# Nanobody variants against a putative pterin-4-alpha-carbinolamine dehydratase

The starting design was a 121-residue nanobody (VHH), modelled against a helix and a neighbouring strand of a putative pterin-4-alpha-carbinolamine dehydratase from Bacillales. All structures and binding outcomes here were computed, and none was measured in an assay.

Target sequence: MRRLDGMEIDEYVSRLSSWKLDGKFILKRYRFREFLKGVAFVNDIAELSEERQHHPFISIDYKLVTLRLTTWSAGGLTDLDFELAKKYDEIFEKYTI

Starting nanobody: QVQLQESGGGLVQPGGSLRLSCAASGFTIKKYIMSWVRQAPGEGREWVSFILSKIDFEYYADSVKGRFTIARDNVKNTLYLLMDSLKSDDTAVYYCAKIEIPKGPGVEVYWGQGTQVTVSS

Folding the sequences together gives this model.
Amino acid sequence: MRRLDGMEIDEYVSRLSSWKLDGKFILKRYRFREFLKGVAFVNDIAELSEERQHHPFISIDYKLVTLRLTTWSAGGLTDLDFELAKKYDEIFEKYTI
Amino acid sequence: QVQLQESGGGLVQPGGSLRLSCAASGFTIKKYIMSWVRQAPGEGREWVSFILSKIDFEYYADSVKGRFTIARDNVKNTLYLLMDSLKSDDTAVYYCAKIEIPKGPGVEVYWGQGTQVTVSS
């Protein structure tokens, strides 16, 4: 997988909602009204990550779930990181309704 | 019919250890998110630990990290909570929970009856 340059990263980040660039990672914090919805969200994230063999760092602080993504083998961000970020946002919509 | 039966609670001194068991029937624990929840007198429920259904991922509340371990025995269809270095703040009724995520909105929780853990000098 090809490592993206700074202009490519900026373009991707500008099209996403609330994902932030942090060094060679992108990260997003998802806040839930109910703790169990956050847990269910993480379970769905884990399933997709296993299917794609690409995993975020996942942290749960009660009702706050933090995801951080990078491609270690590329030494930075790739198209896959942004593809998954978009899919994680789509999964999150399931738990806001 | 889903049933969860906890056991293994009791009185223990600070620094001691206990192993809680949750015998499950009516479903296969490997296929579901399983959890331990505790409730101290006069307090709300605290989610102590989860074990996910789809990957080997274990969650622990900050209050118990490094001291508690969640585990499944798929042969016995039993969930465990291994509790080490117990403190008085761990005194609570401990519940086993099965977490079910239906297709629609919401999350359903199936509770056991609970087992009392008392940490006292």
């Amino acid at each position: 997988m090809r490592r993206l340059d700074g202009m490519e990263i900026d373009e991707y980040v500008s099209r996403l909602s609330s994902w932030k660039l942090d060094g060679k990672f992108i990260l997003k914090r998802y806040r839930f009204r109910e703790f169990l919805k956050g847990v269910a969200f993480v379970n769905d994230i884990a399933e997709l990550s296993e299917e794609r063999q690409h995993h975020p760092f996942i942290s749960i602080d009660y009702k706050l779930v933090t995801l951080r993504l990078t491609t270690w083998s590329a030494g930075g961000l790739t198209d896959l990181d942004f593809e998954l970020a978009k899919k994680y946002d789509e999964i999150f919509e399931k738990y806001t309704i | 019919q889903v049933q969860l039966q906890e056991s293994g609670g009791g009185l223990v001194q600070p620094g001691g250890s206990l192993r809680l068991s949750c015998a499950a029937s009516g479903f296969t624990i490997k296929k579901y998110i399983m959890s331990w929840v505790r409730q101290a007198p006069g307090e709300g429920r605290e989610w102590v630990s989860f074990i996910l259904s789809k990957i080997d991922f274990e969650y622990y509340a900050d209050s118990v990290k490094g001291r508690f371990t969640i585990a499944r025995d798929n042969v016995k269809n039993t969930l465990y909570l291994l509790m080490d270095s117990l403190k008085s703040d761990d005194t609570a009724v401990y519940y086993c929970a099965k977490i079910e995520i239906p297709k629609g909105p919401g999350v359903e929780v199936y509770w056991g009856q609970g087992t009392q853990v008392t940490v006292s000098s």

Residues are numbered sequentially along each chain, not by an antibody scheme, and mutations always refer to the binder.

At one end of the target helix, binder W47 in the framework covered target F35 and L36, while V107 in CDR3 lay against target L36 and K37. Binder F50 met target F35 and V39, binder I101 met target A40, and I33 in CDR1 rested on target V39 and N43.

CDR2 followed the rest of the helix. Its L52 touched target N43, S53 hydrogen-bonded to the same residue, K54 formed a salt bridge with target E47, and I55 reached target A46 and E50. Binder Y59 spanned target F35 and the strand residue I60, and binder D62 sat near the like-charged target D61.

Each variant was made from, and compared with, the best design so far, called the reference.

## 1. M34G, L52G and V107E

The variant carrying M34G, L52G and V107E was predicted to bind worse than the starting design. Binder L52 had touched target N43 and binder V107 had lain against target L36 and K37, while M34 had no stable partner. The variant could not be placed reliably. The glycines may have loosened the binder, or glutamate may have suited target L36 poorly, but these effects could not be separated.

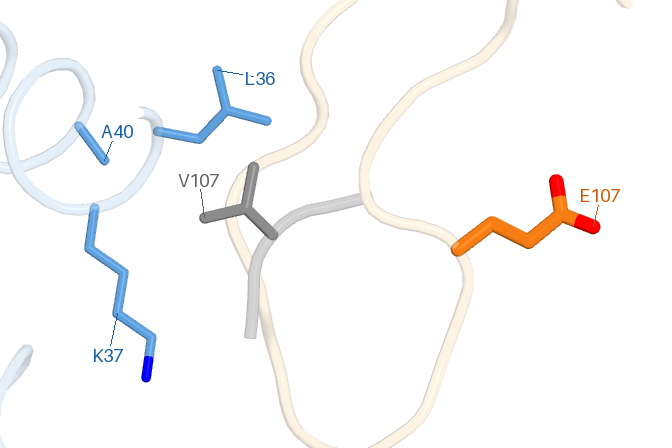
V107E laid onto the starting pose, with the old side chain in gray, the new one in orange, and target L36, K37 and A40 in blue. Each close-up shows one of several predicted models, with close polar atoms joined by dashes; some don't hold up in repeat predictions, and the text doesn't count them.

## 2. S53P

S53P came out ahead in the prediction and was carried forward. In CDR2, serine's hydrogen bond to target N43 gave way to a glancing contact from proline, while binder I101 gained a contact with N43. Proline restricts the backbone, so it may have held the loop in a useful shape that outweighed the lost bond.

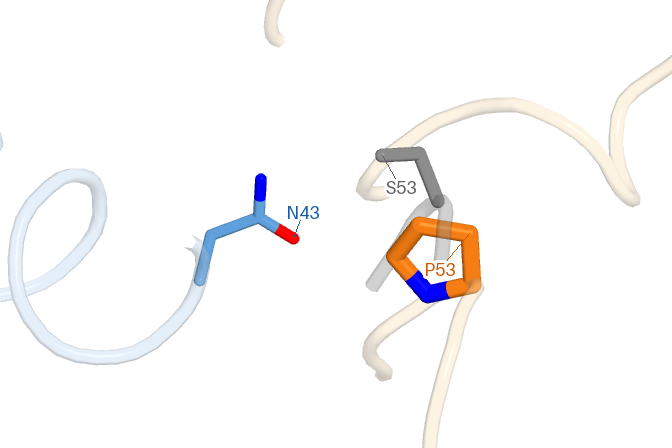
S53P beside target N43.

## 3. F50W, I55E and Y59W

Together, F50W, I55E and Y59W were predicted to diminish binding sharply. In the reference, binder F50 and Y59 shared the hydrophobic patch around target F35 and I60, and binder I55 touched target A46 and E50. No dependable pose emerged afterwards. The tryptophans may have crowded the patch, and the new glutamate may have been repelled by target E50.

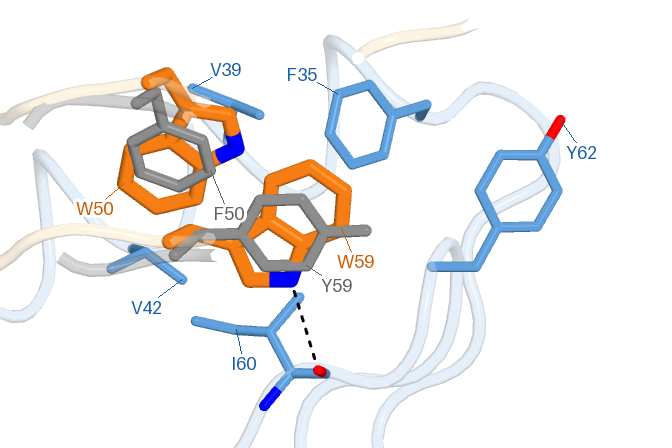
F50W and Y59W with target F35, V39, V42, I60 and Y62.

## 4. L52F, P53S and F57L

The combination of L52F, P53S and F57L was predicted to be tolerated, with no gain, so the reference stayed. Binder position 52 exchanged its contact with target N43 for V39, V42 and I60. Binder F57 had covered target I58 and I60, whereas leucine reached only I58, and the restored serine just grazed target N43. Elsewhere, binder F50 lost target I60 and binder I55 lost target E50. The larger ring at 52 may have offset these losses.

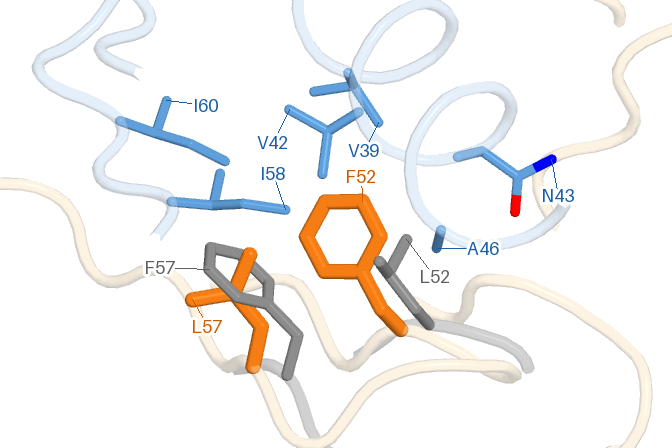
L52F and F57L with target V39, V42, N43, A46, I58 and I60.

## 5. L52K

L52K alone underperformed badly in silico. Leucine had rested against target N43, and with lysine the binder had no credible placement. Target V39, V42 and A46 make these surroundings largely nonpolar, so the likely cost was burying a charge without a partner.

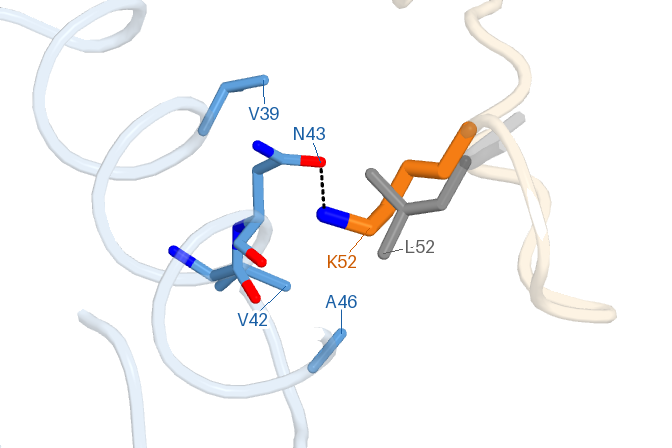
L52K among target V39, V42, N43 and A46.

## 6. I33V, L52A and Y59N

With I33V, L52A and Y59N, the design was predicted to bind far worse. All three mutations shrank interface side chains: I33 had touched target V39 and N43, L52 target N43, and Y59 target F35 and I60. The resulting pose was uncertain. A loss of hydrophobic surface was a plausible cause, though this variant did not isolate any one site.

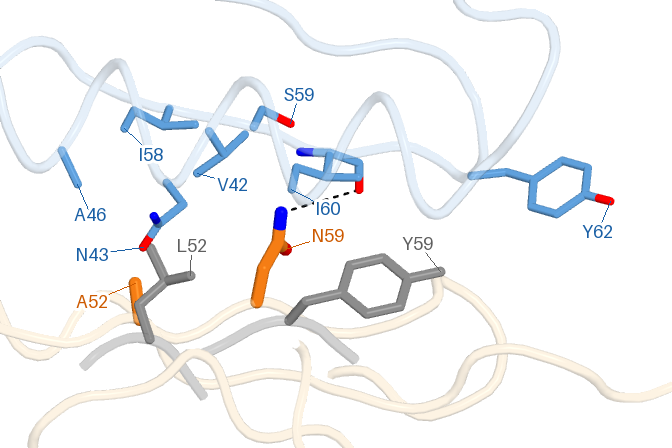
Y59N and L52A with target V42, N43, A46, I58, S59, I60 and Y62.

## 7. I55V, F57L and I101L

I55V, F57L and I101L were jointly predicted to be very damaging. The original residues had contacted target A46 and E50, I58 and I60, and A40 and N43, respectively, and no trustworthy pose remained. Every replacement was still hydrophobic, which suggested that shape mattered too. F57L had been tolerated in variant 4, although there it came with a larger residue at 52.

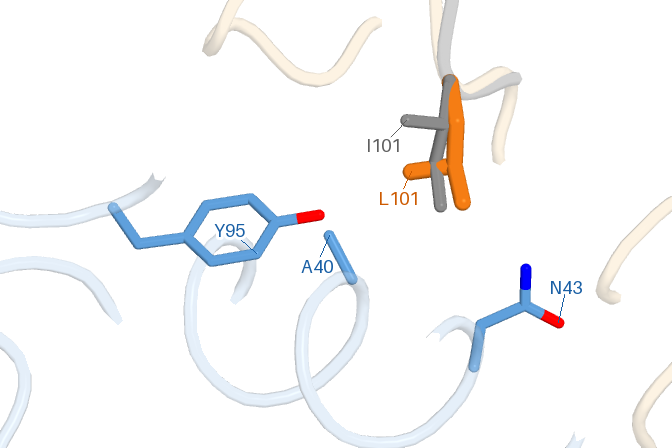
I101L near target A40, N43 and Y95.

## 8. T28S, F50V and G104R

The variant with T28S, F50V and G104R outperformed the reference in silico, and all three mutations were kept. Binder F50 had touched target F35, V39 and I60, whereas valine retained only F35. Neither position 28 in CDR1 nor 104 in CDR3 had a persistent target contact before or after. The contacts did not explain the gain, and no single mutation could be credited.

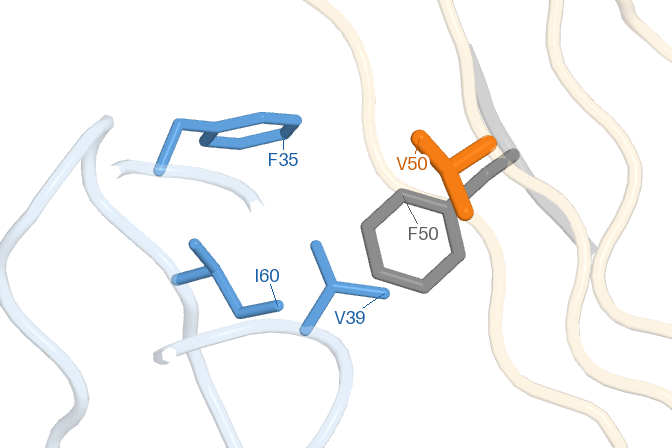
F50V with target F35, V39 and I60.

## 9. E58K

E58K left predicted binding about the same and was not adopted. Neither glutamate nor lysine at this CDR2 position engaged the target consistently. The side chain probably faced solvent, where reversing a charge would matter little.

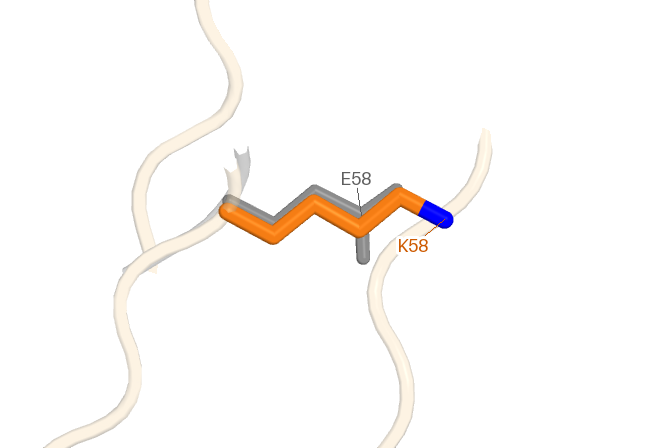
E58K, with no target residue close enough to be drawn.

## 10. I101V

I101V came out level in the prediction, and the reference kept its isoleucine. The shorter CDR3 side chain held on to target A40 but no longer reached target N43. That extra reach therefore seemed dispensable.

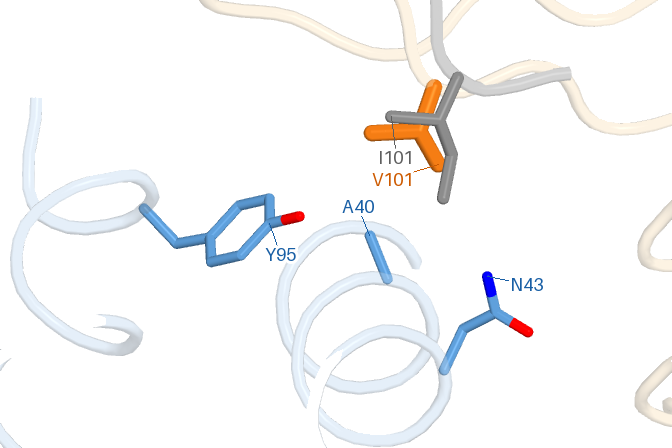
I101V near target A40, N43 and Y95.

## 11. V50F, P53S and E108P

Combining V50F, P53S and E108P put the design far behind in the prediction. Binder V50 had touched target F35, binder P53 had grazed target N43, and binder E108 had no lasting contact. The variant gave no reliable complex. Both F50 and S53 had been compatible with a defined pose in the starting design, so proline at 108 may have distorted CDR3, but it was not tested alone.

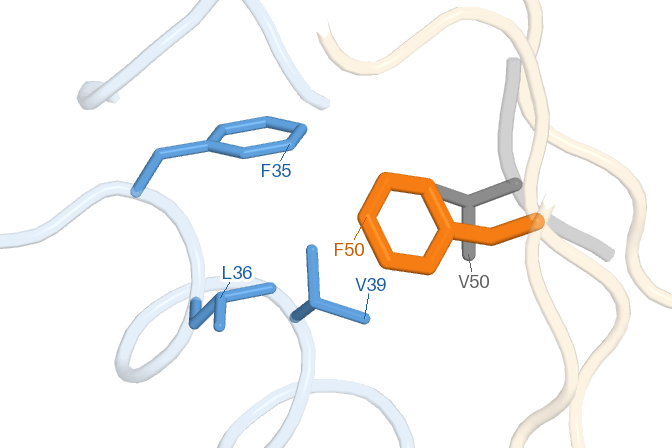
V50F with target F35, L36 and V39.

## 12. Y59V, I101L and V107M

Y59V, I101L and V107M together were predicted to diminish binding greatly. In the reference, binder Y59 lay across target F35, I60 and Y62, binder I101 met target A40 and N43, and binder V107 met target L36. The new contacts could not be established. Valine probably covered less than the tyrosine ring had, although either CDR3 mutation could also have contributed.

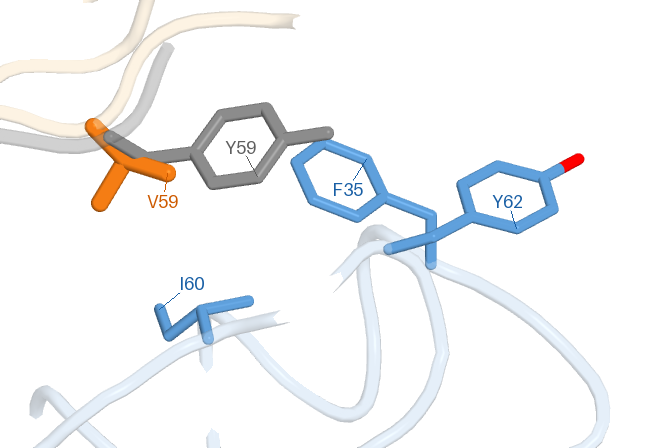
Y59V with target F35, I60 and Y62.

## 13. E58R

E58R was predicted to be tolerated but brought no advantage, leaving the reference unchanged. Arginine, like glutamate and lysine, found no regular partner on the target. This supported the view that charge at binder position 58 had little bearing on the interface.

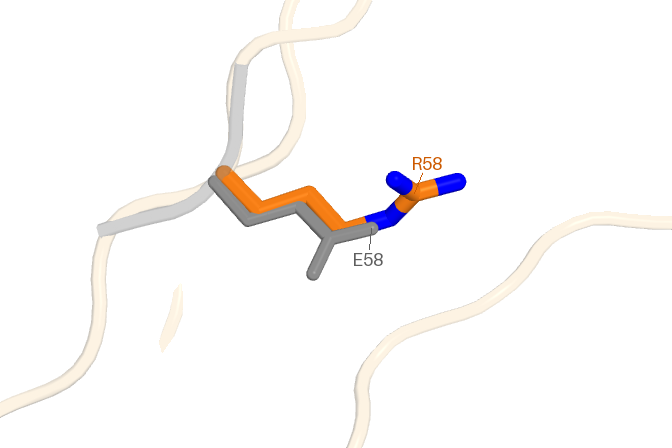
E58R, with no target residue within drawing range.

## 14. Y59N

On its own, Y59N was predicted to be severely damaging. Tyrosine had bridged target F35, I60 and Y62, and with asparagine the binder could not be positioned with any certainty. A small polar amide was probably a poor substitute for an aromatic ring on this hydrophobic patch. The same loss may have contributed to the outcomes of variants 6 and 12.

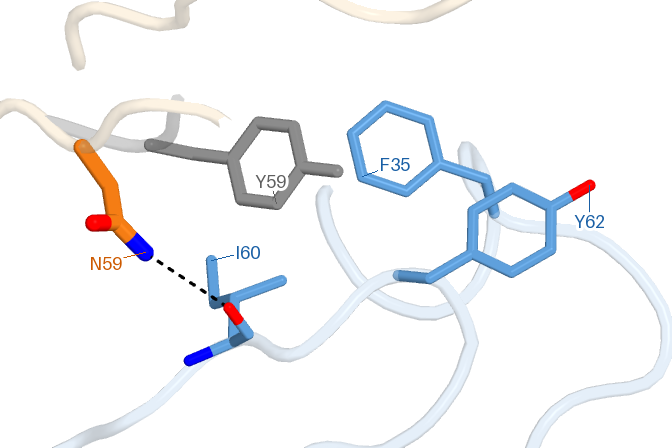
Y59N with target F35, I60 and Y62.

## 15. F57H

The F57H variant was predicted to bind much worse. Histidine kept the contact with target I60 but lost target I58, while binder K54 gained a contact with target E47. Leucine had also lost part of the strand contact in variant 4 without a net penalty, so histidine's polarity beside these isoleucines may have mattered more than its size.

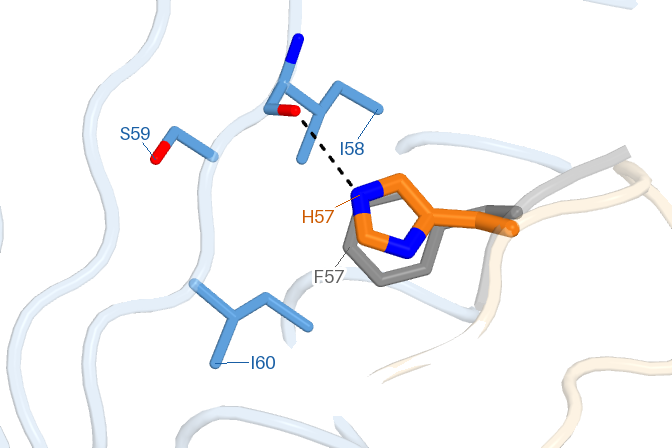
F57H beside target I58, S59 and I60.

## 16. G106N

G106N was predicted to boost binding greatly, and this variant became the reference. Neither glycine nor asparagine at this CDR3 position made a sustained target contact. Instead, nearby binder R104 gained a salt bridge with target D44 and settled against target K94 and Y95. Replacing a flexible glycine may have favored a loop shape that presented the arginine introduced in variant 8.

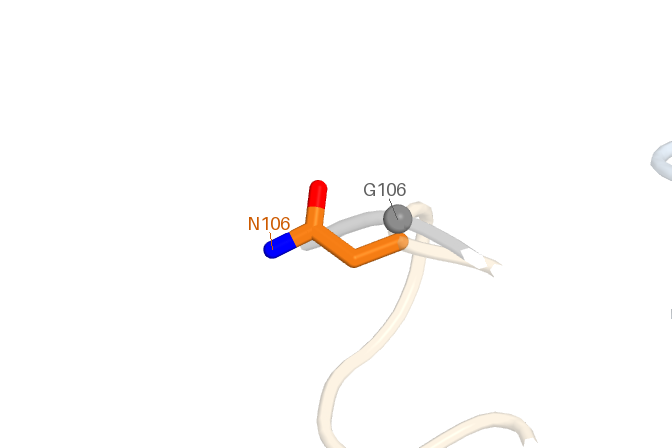
G106N, with no target residue near enough to be shown.

## 17. L52T

L52T underperformed in silico and was not kept. Leucine had lain against target V42 and N43, whereas threonine only brushed N43. Binder P53 gained contact with target N43 and binder F57 with target V42, but these apparently did not make up for a shorter, more polar side chain at 52.

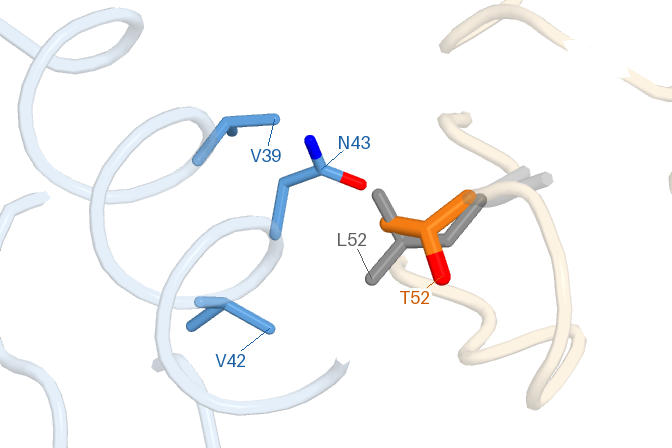
L52T with target V39, V42 and N43.

## The resulting design

The best design was variant 16, which carried T28S, F50V, S53P, G104R and G106N. It was predicted to bind far better than the starting nanobody, and its interface was modelled with confidence.

Final nanobody: QVQLQESGGGLVQPGGSLRLSCAASGFSIKKYIMSWVRQAPGEGREWVSVILPKIDFEYYADSVKGRFTIARDNVKNTLYLLMDSLKSDDTAVYYCAKIEIPKRPNVEVYWGQGTQVTVSS

Binder R104 paired with target D44 and hydrogen-bonded to target Y95, despite lying near the like-charged target K94. Binder P105 also rested on target Y95, and binder I99 joined W47 and V107 around target L36. Binder D62 remained close to target D61, a possible repulsion that no variant addressed.

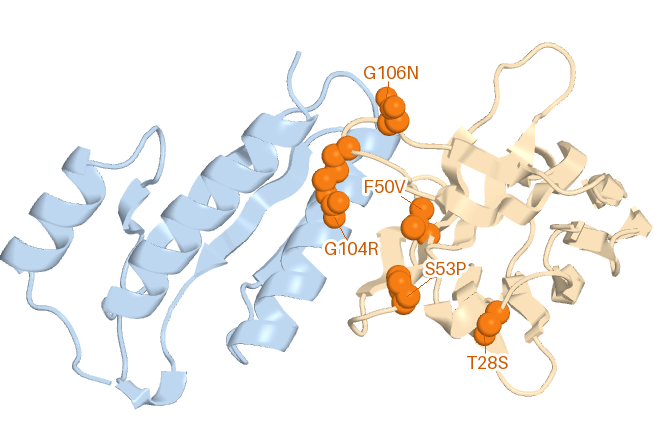
The whole final complex, with the target in pale blue, the binder in pale orange and the side chains that differ from the start as orange spheres.

## What this target wants from a binder

The predictions favored hydrophobic coverage of the target's helix and adjacent strand, mainly by CDR2. The clearest preferences were tyrosine at binder position 59 over target F35, I60 and Y62, phenylalanine at 57 against target I58 and I60, and a sizeable nonpolar residue at 52 beside target V42 and N43. Phenylalanine at 52 and leucine at 57 were tolerated when they came together. Valine sufficed at binder positions 50 and 101, and position 58 accepted either charge. Binder I33, W47, I55 and V107 extended the nonpolar surface, but none was tested alone.

The predictions also favored proline at 53 and asparagine at 106, probably for their effects on loop shape, with arginine at 104 available to reach target D44 and Y95. They disfavored lysine or threonine at 52, histidine at 57 and asparagine at 59. Tryptophans at 50 and 59, leucine at 101 and proline at 108 appeared only in combinations predicted to be damaging, so the case for avoiding each was less certain.